A binder to this dienelactone hydrolase domain-containing protein from Gammaproteobacteria faces a chemically mixed site. A helical stretch presents alanines, threonines and a tyrosine beside acidic side chains, and neighboring loops add histidines, amides and further carboxylates. The problem is to bury the nonpolar surface without stranding the polar groups. All structures here are models, so every effect on binding is a prediction rather than a measurement.

Target sequence: MHYLLVADIFGRTKALENIAAELTTITTTSVTTVDIIDPYQAQMLDFNNEADAYAYFTTEVGLAAYTEQLLQRLLMQTTPVTLIGFSVGAAAVWQLSSHKQLTKVVAATCFYGSQIRYHLDIQPAFPLQLIFPAQEPHFSVSELIRQLAGRANVSIQQVKYLHGFMNRHSDNYDAASCRSFIKELSNE

Starting nanobody (VHH) sequence: QVQLVESGGGLVQAGDSLTLSCAASGRIFSGFDMGWFRQHPGKEREFVASIDMSGSSTYYADSVKGRFTISRDDVKNMVYLQMNSLKPEDTAVYYCAAIIPFGPRDSVSSVAYWGQGTQVTVSS

Folding the sequences together gives this model.
């Protein structure tokens, strides 16, 4: 089994590398390999806070360029892969999920992809789970869920946690929920 | 790169109107909510108003509701604060702010970029 983690605005961090390691070492009955793609060419930029990370991502990369980076990486994929995206990475995965040339992508999980709200015309070609937070300060999560409900291949879960709960560098990090989701992902 | 430039501050009389302007770079403008904070002498910066990226939602501090109006011009990458019925207690340095769209909009911790500030002084 092969996973590709699609980083959030913090990019490649020790925290994300630890998630990758936990997914690799939890499965004793099968071989699981995990790669990471990030928006900053694997540079660890060590942002002090979410505002700095968002500002850098938005001004130096942008979602369109990040999505194109993910597309090029996936077009080179030769074996089946499951995608796990976070925040802007989740939005990039969502945008590519209707792309017909990505025949190696077998499933995806998208954590707190707030920019998905700008791409409601996507119909995923493979099973895709959306995990949304309890609330977002700038839009109604319940309305977004209603707009996305009933789509083929799409399952939706709203959790009691806030945006960034899977990332130790986020103010909203929740260690127990992060461990629980890592266990769920490793059993797939 | 910080590319927020305020203008339009000055000295006015109580009851007067004043319009503040903020020029922002296109990359900043298209990726952020925009807003205004102000700083009274010896105080911390406080929220005044914000407008989301779409322009559809505006938010105001209670102390300015009904007197101040925020707007944005996406063609010119400009944000405006129309200040009517000015009071001496509106005297402050006013800062344009680029606000991240997923944090508390009225918190300085959600501000990614600040302008240099423009002085507004309202005499009685």
């Amino acid at each position: 089994m092969h996973y590709l983690l699609v980083a959030d605005i913090f990019g490649r961090t020790k925290a994300l590398e630890n998630i990758a390691a936990e997914l690799t070492t939890i499965t004793t009955t099968s071989v699981t390999t995990v790669d990471i793609i990030d928006p900053y060419q694997a540079q660890m930029l060590d942002f002090n806070n979410e505002a700095d990370a968002y500002a850098y991502f938005t001004t130096e990369v942008g979602l369109a360029a990040y999505t194109e980076q993910l597309l090029q990486r996936l077009l080179m994929q030769t074996t089946p892969v499951t995608l796990i995206g976070f925040s802007v990475g989740a939005a990039a995965v969502w945008q590519l999920s209707s792309h017909k040339q990505l025949t190696k992508v077998v499933a995806a999980t998208c954590f707190y992809g707030s920019q998905i709200r700008y791409h409601l015309d996507i119909q995923p070609a493979f099973p895709l789970q959306l995990i949304f937070p309890a609330q977002e300060p700038h839009f109604s999560v319940s309305e977004l869920i209603r707009q996305l409900a009933g789509r083929a291949n799409v399952s939706i879960q709203q959790v009691k946690y806030l945006h960034g709960f899977m990332n130790r560098h986020s103010d909203n990090y929740d260690a127990a929920s992060c461990r629980s989701f890592i266990k769920e992902l490793s059993n797939e | 790169q910080v590319q927020l430039v305020e203008s339009g501050g000055g000295l006015v009389q109580a009851g007067d109107s004043l319009t503040l302007s903020c020029a922002a770079s296109g990359r900043i403008f298209s990726g952020f909510d925009m807003g205004w904070f102000r700083q009274h002498p010896g105080k911390e910066r406080e929220f005044v108003a914000s407008i989301d990226m779409s322009g559809s939602s505006t938010y105001y501090a209670d102390s300015v509701k009904g007197r101040f109006t925020i707007s944005r011009d996406d063609v010119k990458n400009m944000v405006y604060l129309q200040m009517n019925s000015l009071k001496p207690e509106d005297t402050a340095v006013y800062y344009c702010a680029a606000i991240i769209p997923f944090g508390p909009r009225d918190s300085v911790s959600s501000v990614a970029y600040w302008g240099q500030g423009t002085q507004v002084t309202v005499s009685s």

Numbering is sequential along each chain, not by an antibody scheme. Mutations are always in the binder, and each variant is compared with the parent, the best design up to that point.

## Variant 1

Ile100Trp + Phe102Tyr enlarges two CDR3 side chains of the starting design, which has no reliable docking position and hence no assignable contacts. The variant ranks worse. Its placement is also uncertain, leaving no structural explanation, and both mutations are dropped.

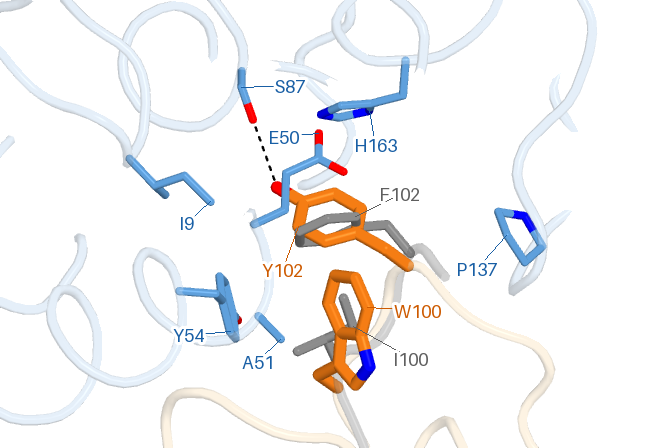
Ile100Trp + Phe102Tyr near target Glu50, Ala51, Tyr54 and His163, with old side chains gray, new ones orange and target residues blue. Each close-up shows one of several predicted models, with close polar atoms joined by dashes; some don't hold up in repeat predictions, and the text doesn't count them.

## Variant 2

Ile100Leu + Val111Ile makes conservative CDR3 changes to the same unplaced parent. The pair is predicted to be advantageous and is carried forward. A defined pose emerges, with Leu100 against target Ala51 and Ile111 making no persistent contact. Leucine's branching may suit the small alanine surface, although neither mutation is tested alone.

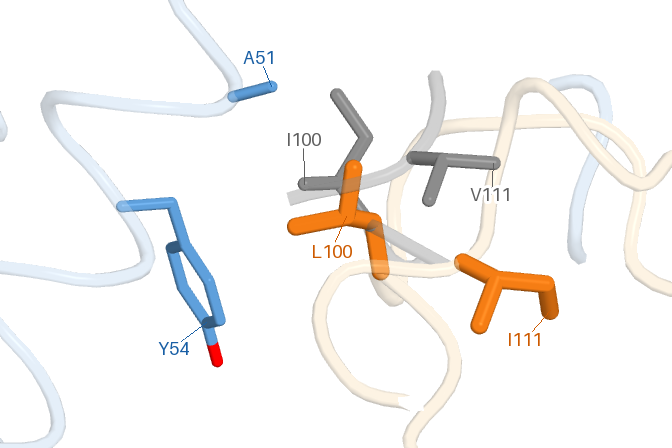
Ile100Leu + Val111Ile with target Ala51 and Tyr54.

## Variant 3

Phe32Ala + Gly103Ser + Tyr113Phe alters interface residues in CDR1 and CDR3. Phe32 covers target Tyr54, Ala55 and Thr58, the Gly103 backbone hydrogen-bonds to target His138, and Tyr113 rests on target Ala55 and Thr59. Computed binding goes down sharply, and the parent stays. The pose is no longer defined; losing the Phe32 ring from the helix is one plausible cause.

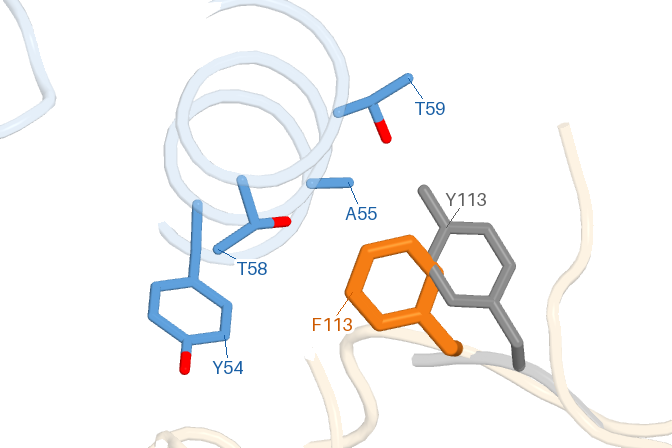
Tyr113Phe with target Tyr54, Ala55, Thr58 and Thr59.

## Variant 4

In Ser54Ala + Pro101Gln + Tyr113Arg, the replaced residues lie against target Tyr118 (CDR2 Ser54), Tyr54 (Pro101), and Ala55 and Thr59 (Tyr113). The set is predicted to be very damaging and is discarded. No dependable pose remains, perhaps because flexible polar chains substitute poorly for rings on these surfaces.

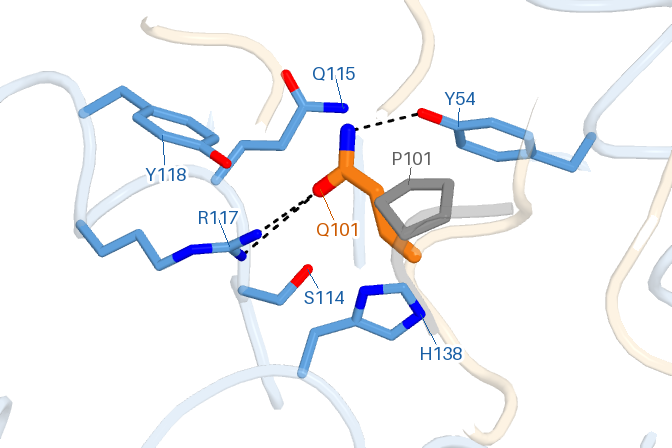
Pro101Gln with target Tyr54, Tyr118 and His138.

## Variant 5

Leu100Lys + Pro104Val + Tyr113Gly changes the CDR3 residues touching target Ala51 (Leu100) and Ala55 and Thr59 (Tyr113), along with a proline that has no lasting contact. The variant ranks far worse and is set aside. Docking becomes uncertain, possibly because a charge arrives beside an alanine while aromatic cover disappears.

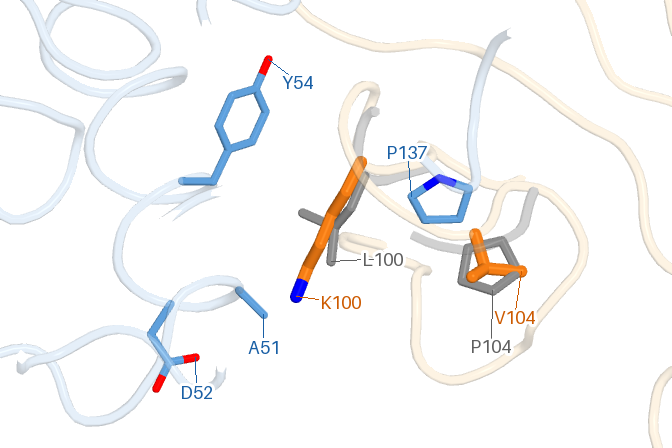
Leu100Lys + Pro104Val superimposed on the parent's pose, with target Ala51, Asp52, Tyr54 and Pro137.

## Variant 6

Gly31Met + Tyr59His + Ala112Gly spans all three CDRs. Only Gly31 engages the target, through a backbone hydrogen bond to Tyr54. The modelled interface improves greatly, making this the new parent.

Met31 keeps that bond and spreads across target Tyr54, Ala55, Thr58 and Thr59. His59 makes no steady contact, and Gly112 grazes target Asn49 and Ala51. The pose also shifts: Phe32 trades target Ala55 and Thr58 for Ala51, Leu100 gains target Glu50, Phe102 gains target His163, and Val2 leaves target Thr59. A pliable methionine covering the helix's methyl groups is a reasonable explanation, but its share cannot be separated from the other mutations.

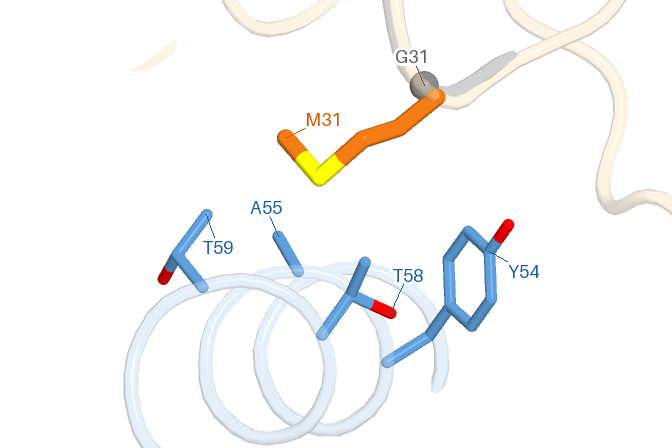
Gly31Met with target Tyr54, Ala55, Thr58 and Thr59, the old binder overlaid on the new pose.

## Variant 7

Pro101Glu + Phe102Lys + Ile111Asp introduces charges into CDR3. Pro101 lies on target Tyr54, Phe102 contacts target Glu50, Tyr54 and His163, and Ile111 has no regular partner. The combination is predicted to destabilize the complex severely and is not kept. The binder has no settled position, suggesting that any salt bridge from Lys102 to target Glu50 cannot offset the other changes.

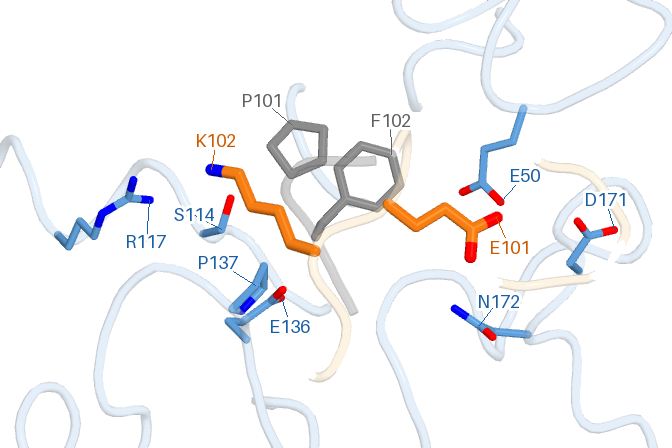
Pro101Glu + Phe102Lys superimposed on the parent's pose, with target Glu50, Arg117, Glu136 and Pro137.

## Variant 8

Arg27Ser + Phe32Met + Gly103Ala replaces a CDR1 arginine that brushes target Thr59, the ring on target Ala51 and Tyr54, and the glycine whose backbone now hydrogen-bonds to target Glu136. The modelled interface deteriorates badly, so the parent is retained. With no clear pose to inspect, lost aromatic packing and crowding at position 103 are both possible causes.

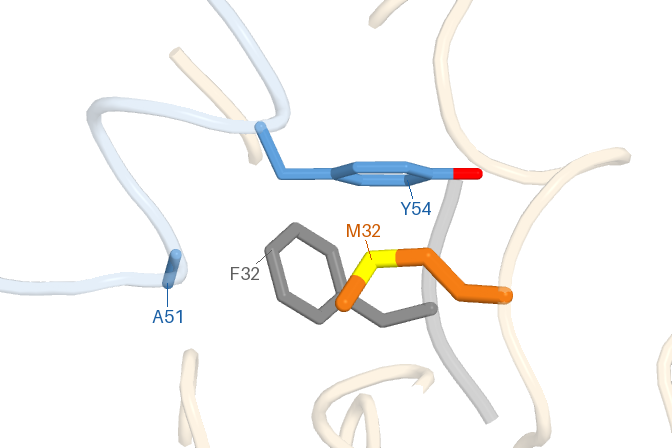
Phe32Met with target Ala51 and Tyr54.

## Variant 9

Gly103Tyr + Gly112Asn adds side chains where the binder's backbone bonds to target Glu136 (Gly103) and skims target Asn49 and Ala51 (Gly112). Computed binding falls steeply, and neither mutation is adopted. The variant finds no reliable pose. These positions may lack room, or may need backbone angles that glycine reaches most easily.

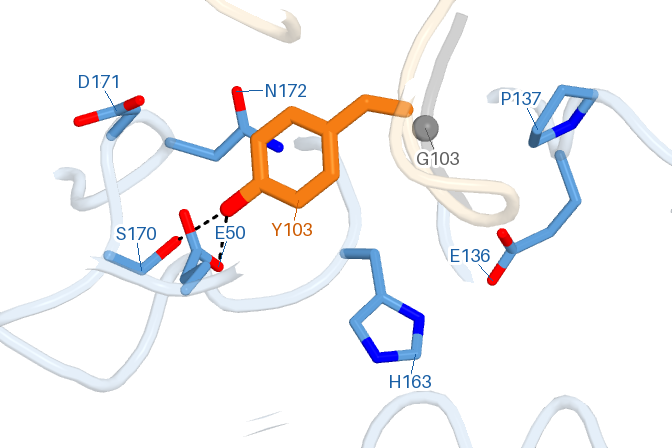
Gly103Tyr with target Glu136, Pro137, His163 and Asn172.

## Variant 10

Ser56Gly removes a CDR2 side chain with no consistent target contact. The mutation is predicted to stabilize the complex and joins the parent. Gly56 likewise has no steady partner, so contacts do not explain the gain; an easier CDR2 turn is one possibility.

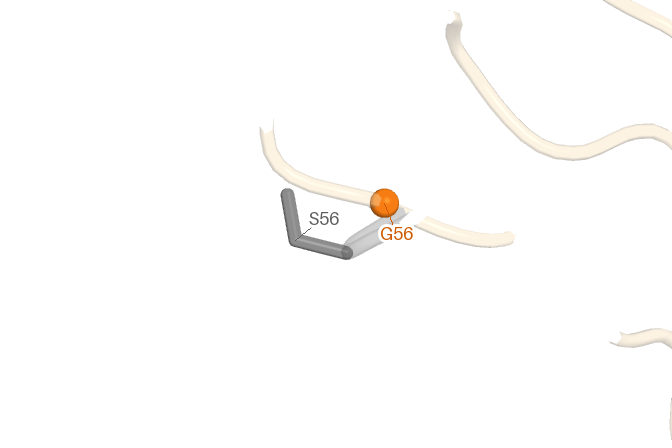
Ser56Gly, with no target residue close enough to be drawn.

## Variant 11

Pro101Phe + Pro104Ser + Arg105Val reworks CDR3. Pro101 meets target Tyr54, Pro104 now sits against target Gln135 and Leu162, and Arg105 lies along target Pro137 and hydrogen-bonds to its backbone. This variant ranks much worse and is dropped. Its placement is unresolved, perhaps because removing both prolines loosens the loop while valine cannot supply arginine's side-chain hydrogen bond.

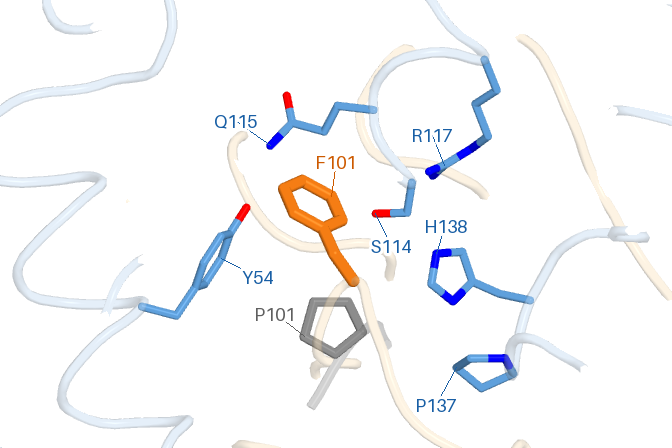
Pro101Phe with target Tyr54, Pro137 and His138.

## Variant 12

Pro104Asp alone replaces the CDR3 ring against target Gln135 and Leu162. It is predicted to be strongly damaging, and the parent is unchanged. Asp104 loses those contacts and only brushes target Pro137. A carboxylate may be hard to accommodate in this version of the loop, which already carries Asp106.

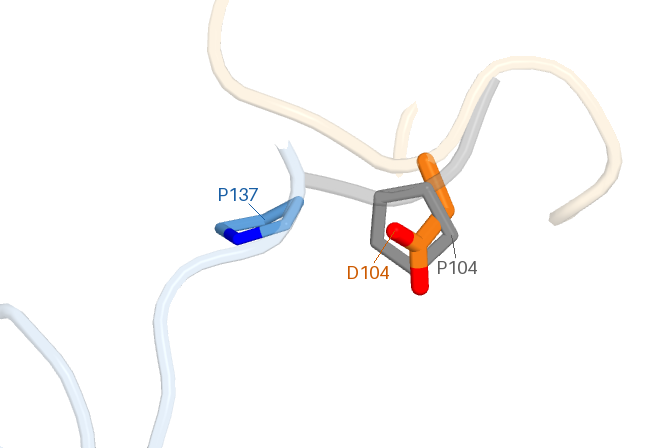
Pro104Asp with target Pro137, the old binder overlaid on the new pose.

## Variant 13

Asp52Tyr + Ser109Tyr enlarges a CDR2 residue lightly touching target His138 and a CDR3 residue hydrogen-bonded to target Asn172. The modelled interface deteriorates markedly, and the pair is rejected.

Tyr52 packs against target His138 and bonds to the Pro137 backbone, but Tyr109 loses the Asn172 bond and merely grazes target Asp171. Gly103 also loses its bond to target Glu136, and Arg105 releases target Pro137. The added bulk seems to displace CDR3, costing more than it gains.

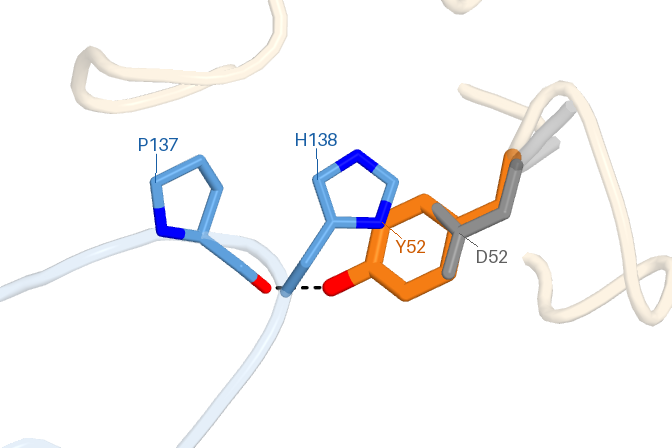
Asp52Tyr with target Pro137 and His138.

## Variant 14

Pro104Asp + Asp106Ser + Ile111Val again replaces the proline on target Gln135 and Leu162, now alongside two CDR3 residues without stable contacts. Computed binding goes up, and the variant becomes the parent.

Asp104 preserves the packing on target Gln135 and Leu162, while Ser106 and the restored Val111 have no steady partners. The contrast with variant 12 shows that the effect of Asp104 depends on one or both companions. Removing Asp106 may avoid excess negative charge near an acidic target surface.

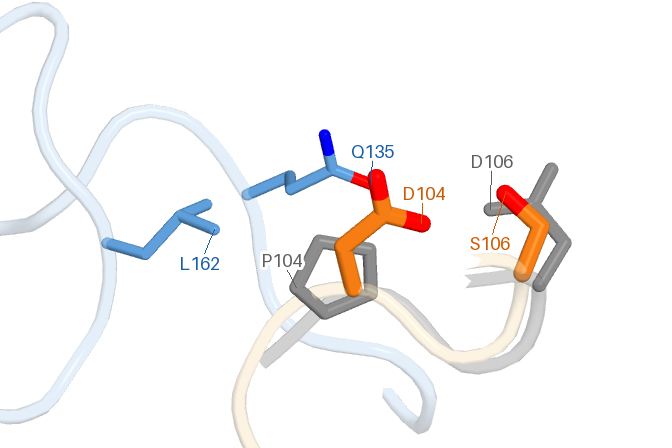
Pro104Asp + Asp106Ser with target Gln135 and Leu162.

## Variant 15

Asp52Asn + Pro101Leu + Gly103Tyr changes residues that respectively graze target His138, rest on target Tyr54 and bond through the backbone to target Glu136. The set is predicted to destabilize the complex greatly and is discarded. No trustworthy pose survives, as in every other variant altering Pro101 or Gly103, which suggests that these residues shape CDR3.

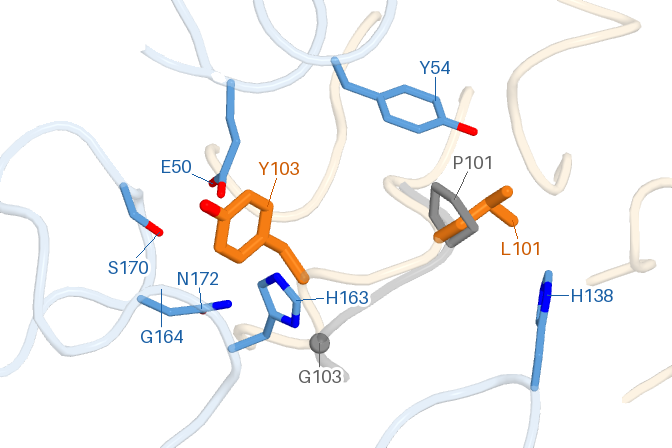
Pro101Leu + Gly103Tyr superimposed on the parent's pose, with target Glu50, Tyr54, His138 and His163.

## Variant 16

Phe102Tyr adds a hydroxyl to the CDR3 ring contacting target Glu50, Tyr54 and His163. The variant ranks far worse, so Phe102 stays.

Tyr102 keeps that packing and hydrogen-bonds to target Glu50, while binder Asp52 and the Pro101 backbone engage target His138. However, Gly103 loses its bond to target Glu136, and Asp104 leaves target Gln135 and Leu162. Accommodating the hydroxyl apparently moves the adjoining loop, so a new hydrogen bond need not be a net gain.

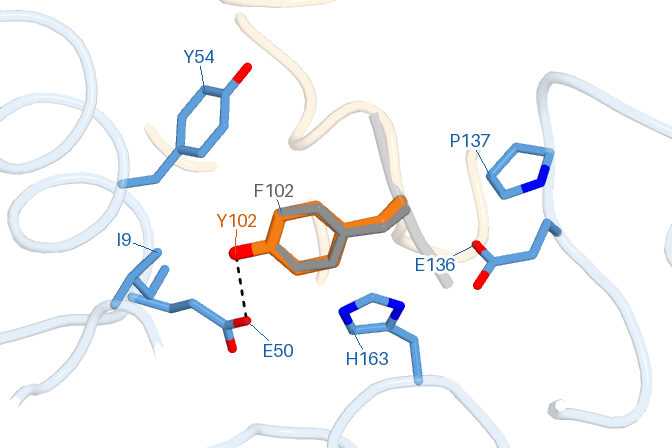
Phe102Tyr with target Glu50, Tyr54, Glu136 and His163.

## Final design

Variant 14 is the best overall, ranking far better than the start with a confidently predicted interface. Its net mutations are Gly31Met + Ser56Gly + Tyr59His + Ile100Leu + Pro104Asp + Asp106Ser + Ala112Gly.

Final sequence: QVQLVESGGGLVQAGDSLTLSCAASGRIFSMFDMGWFRQHPGKEREFVASIDMSGGSTHYADSVKGRFTISRDDVKNMVYLQMNSLKPEDTAVYYCAAILPFGDRSSVSSVGYWGQGTQVTVSS

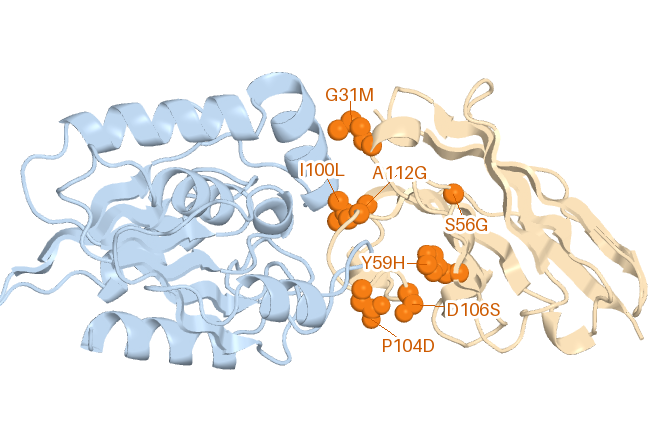
The final complex, with the target pale blue, the binder pale orange and side chains that differ from the start as orange spheres.

The predictions favor nonpolar cover around target Ala51 and Tyr54: binder Met31 along the helix, aromatic Phe32, aliphatic Leu100, rigid Pro101 and a hydroxyl-free Phe102 reaching target His163. Binder Tyr113 complements these by packing on target Ala51 and hydrogen-bonding to target Asp52.

At the target's loops, they favor well-placed polar groups. Binder Gly103 offers its backbone to Glu136, the long Arg105 reaches the Pro137 backbone, and the small Ser109 bonds to Asn172. Binder Asp33 hydrogen-bonds to target His138, which Met53 also covers, though neither is varied here. Position 104 should stay against target Gln135 and Leu162, using proline, or aspartate accompanied by Ser106 and Val111.

The models argue against charges at binder positions 100–102, any side chain at 103 and bulky rings at 52 and 109, although this evidence comes from combined mutations. They also disfavor new contacts made at the expense of CDR3's hold on the target loops.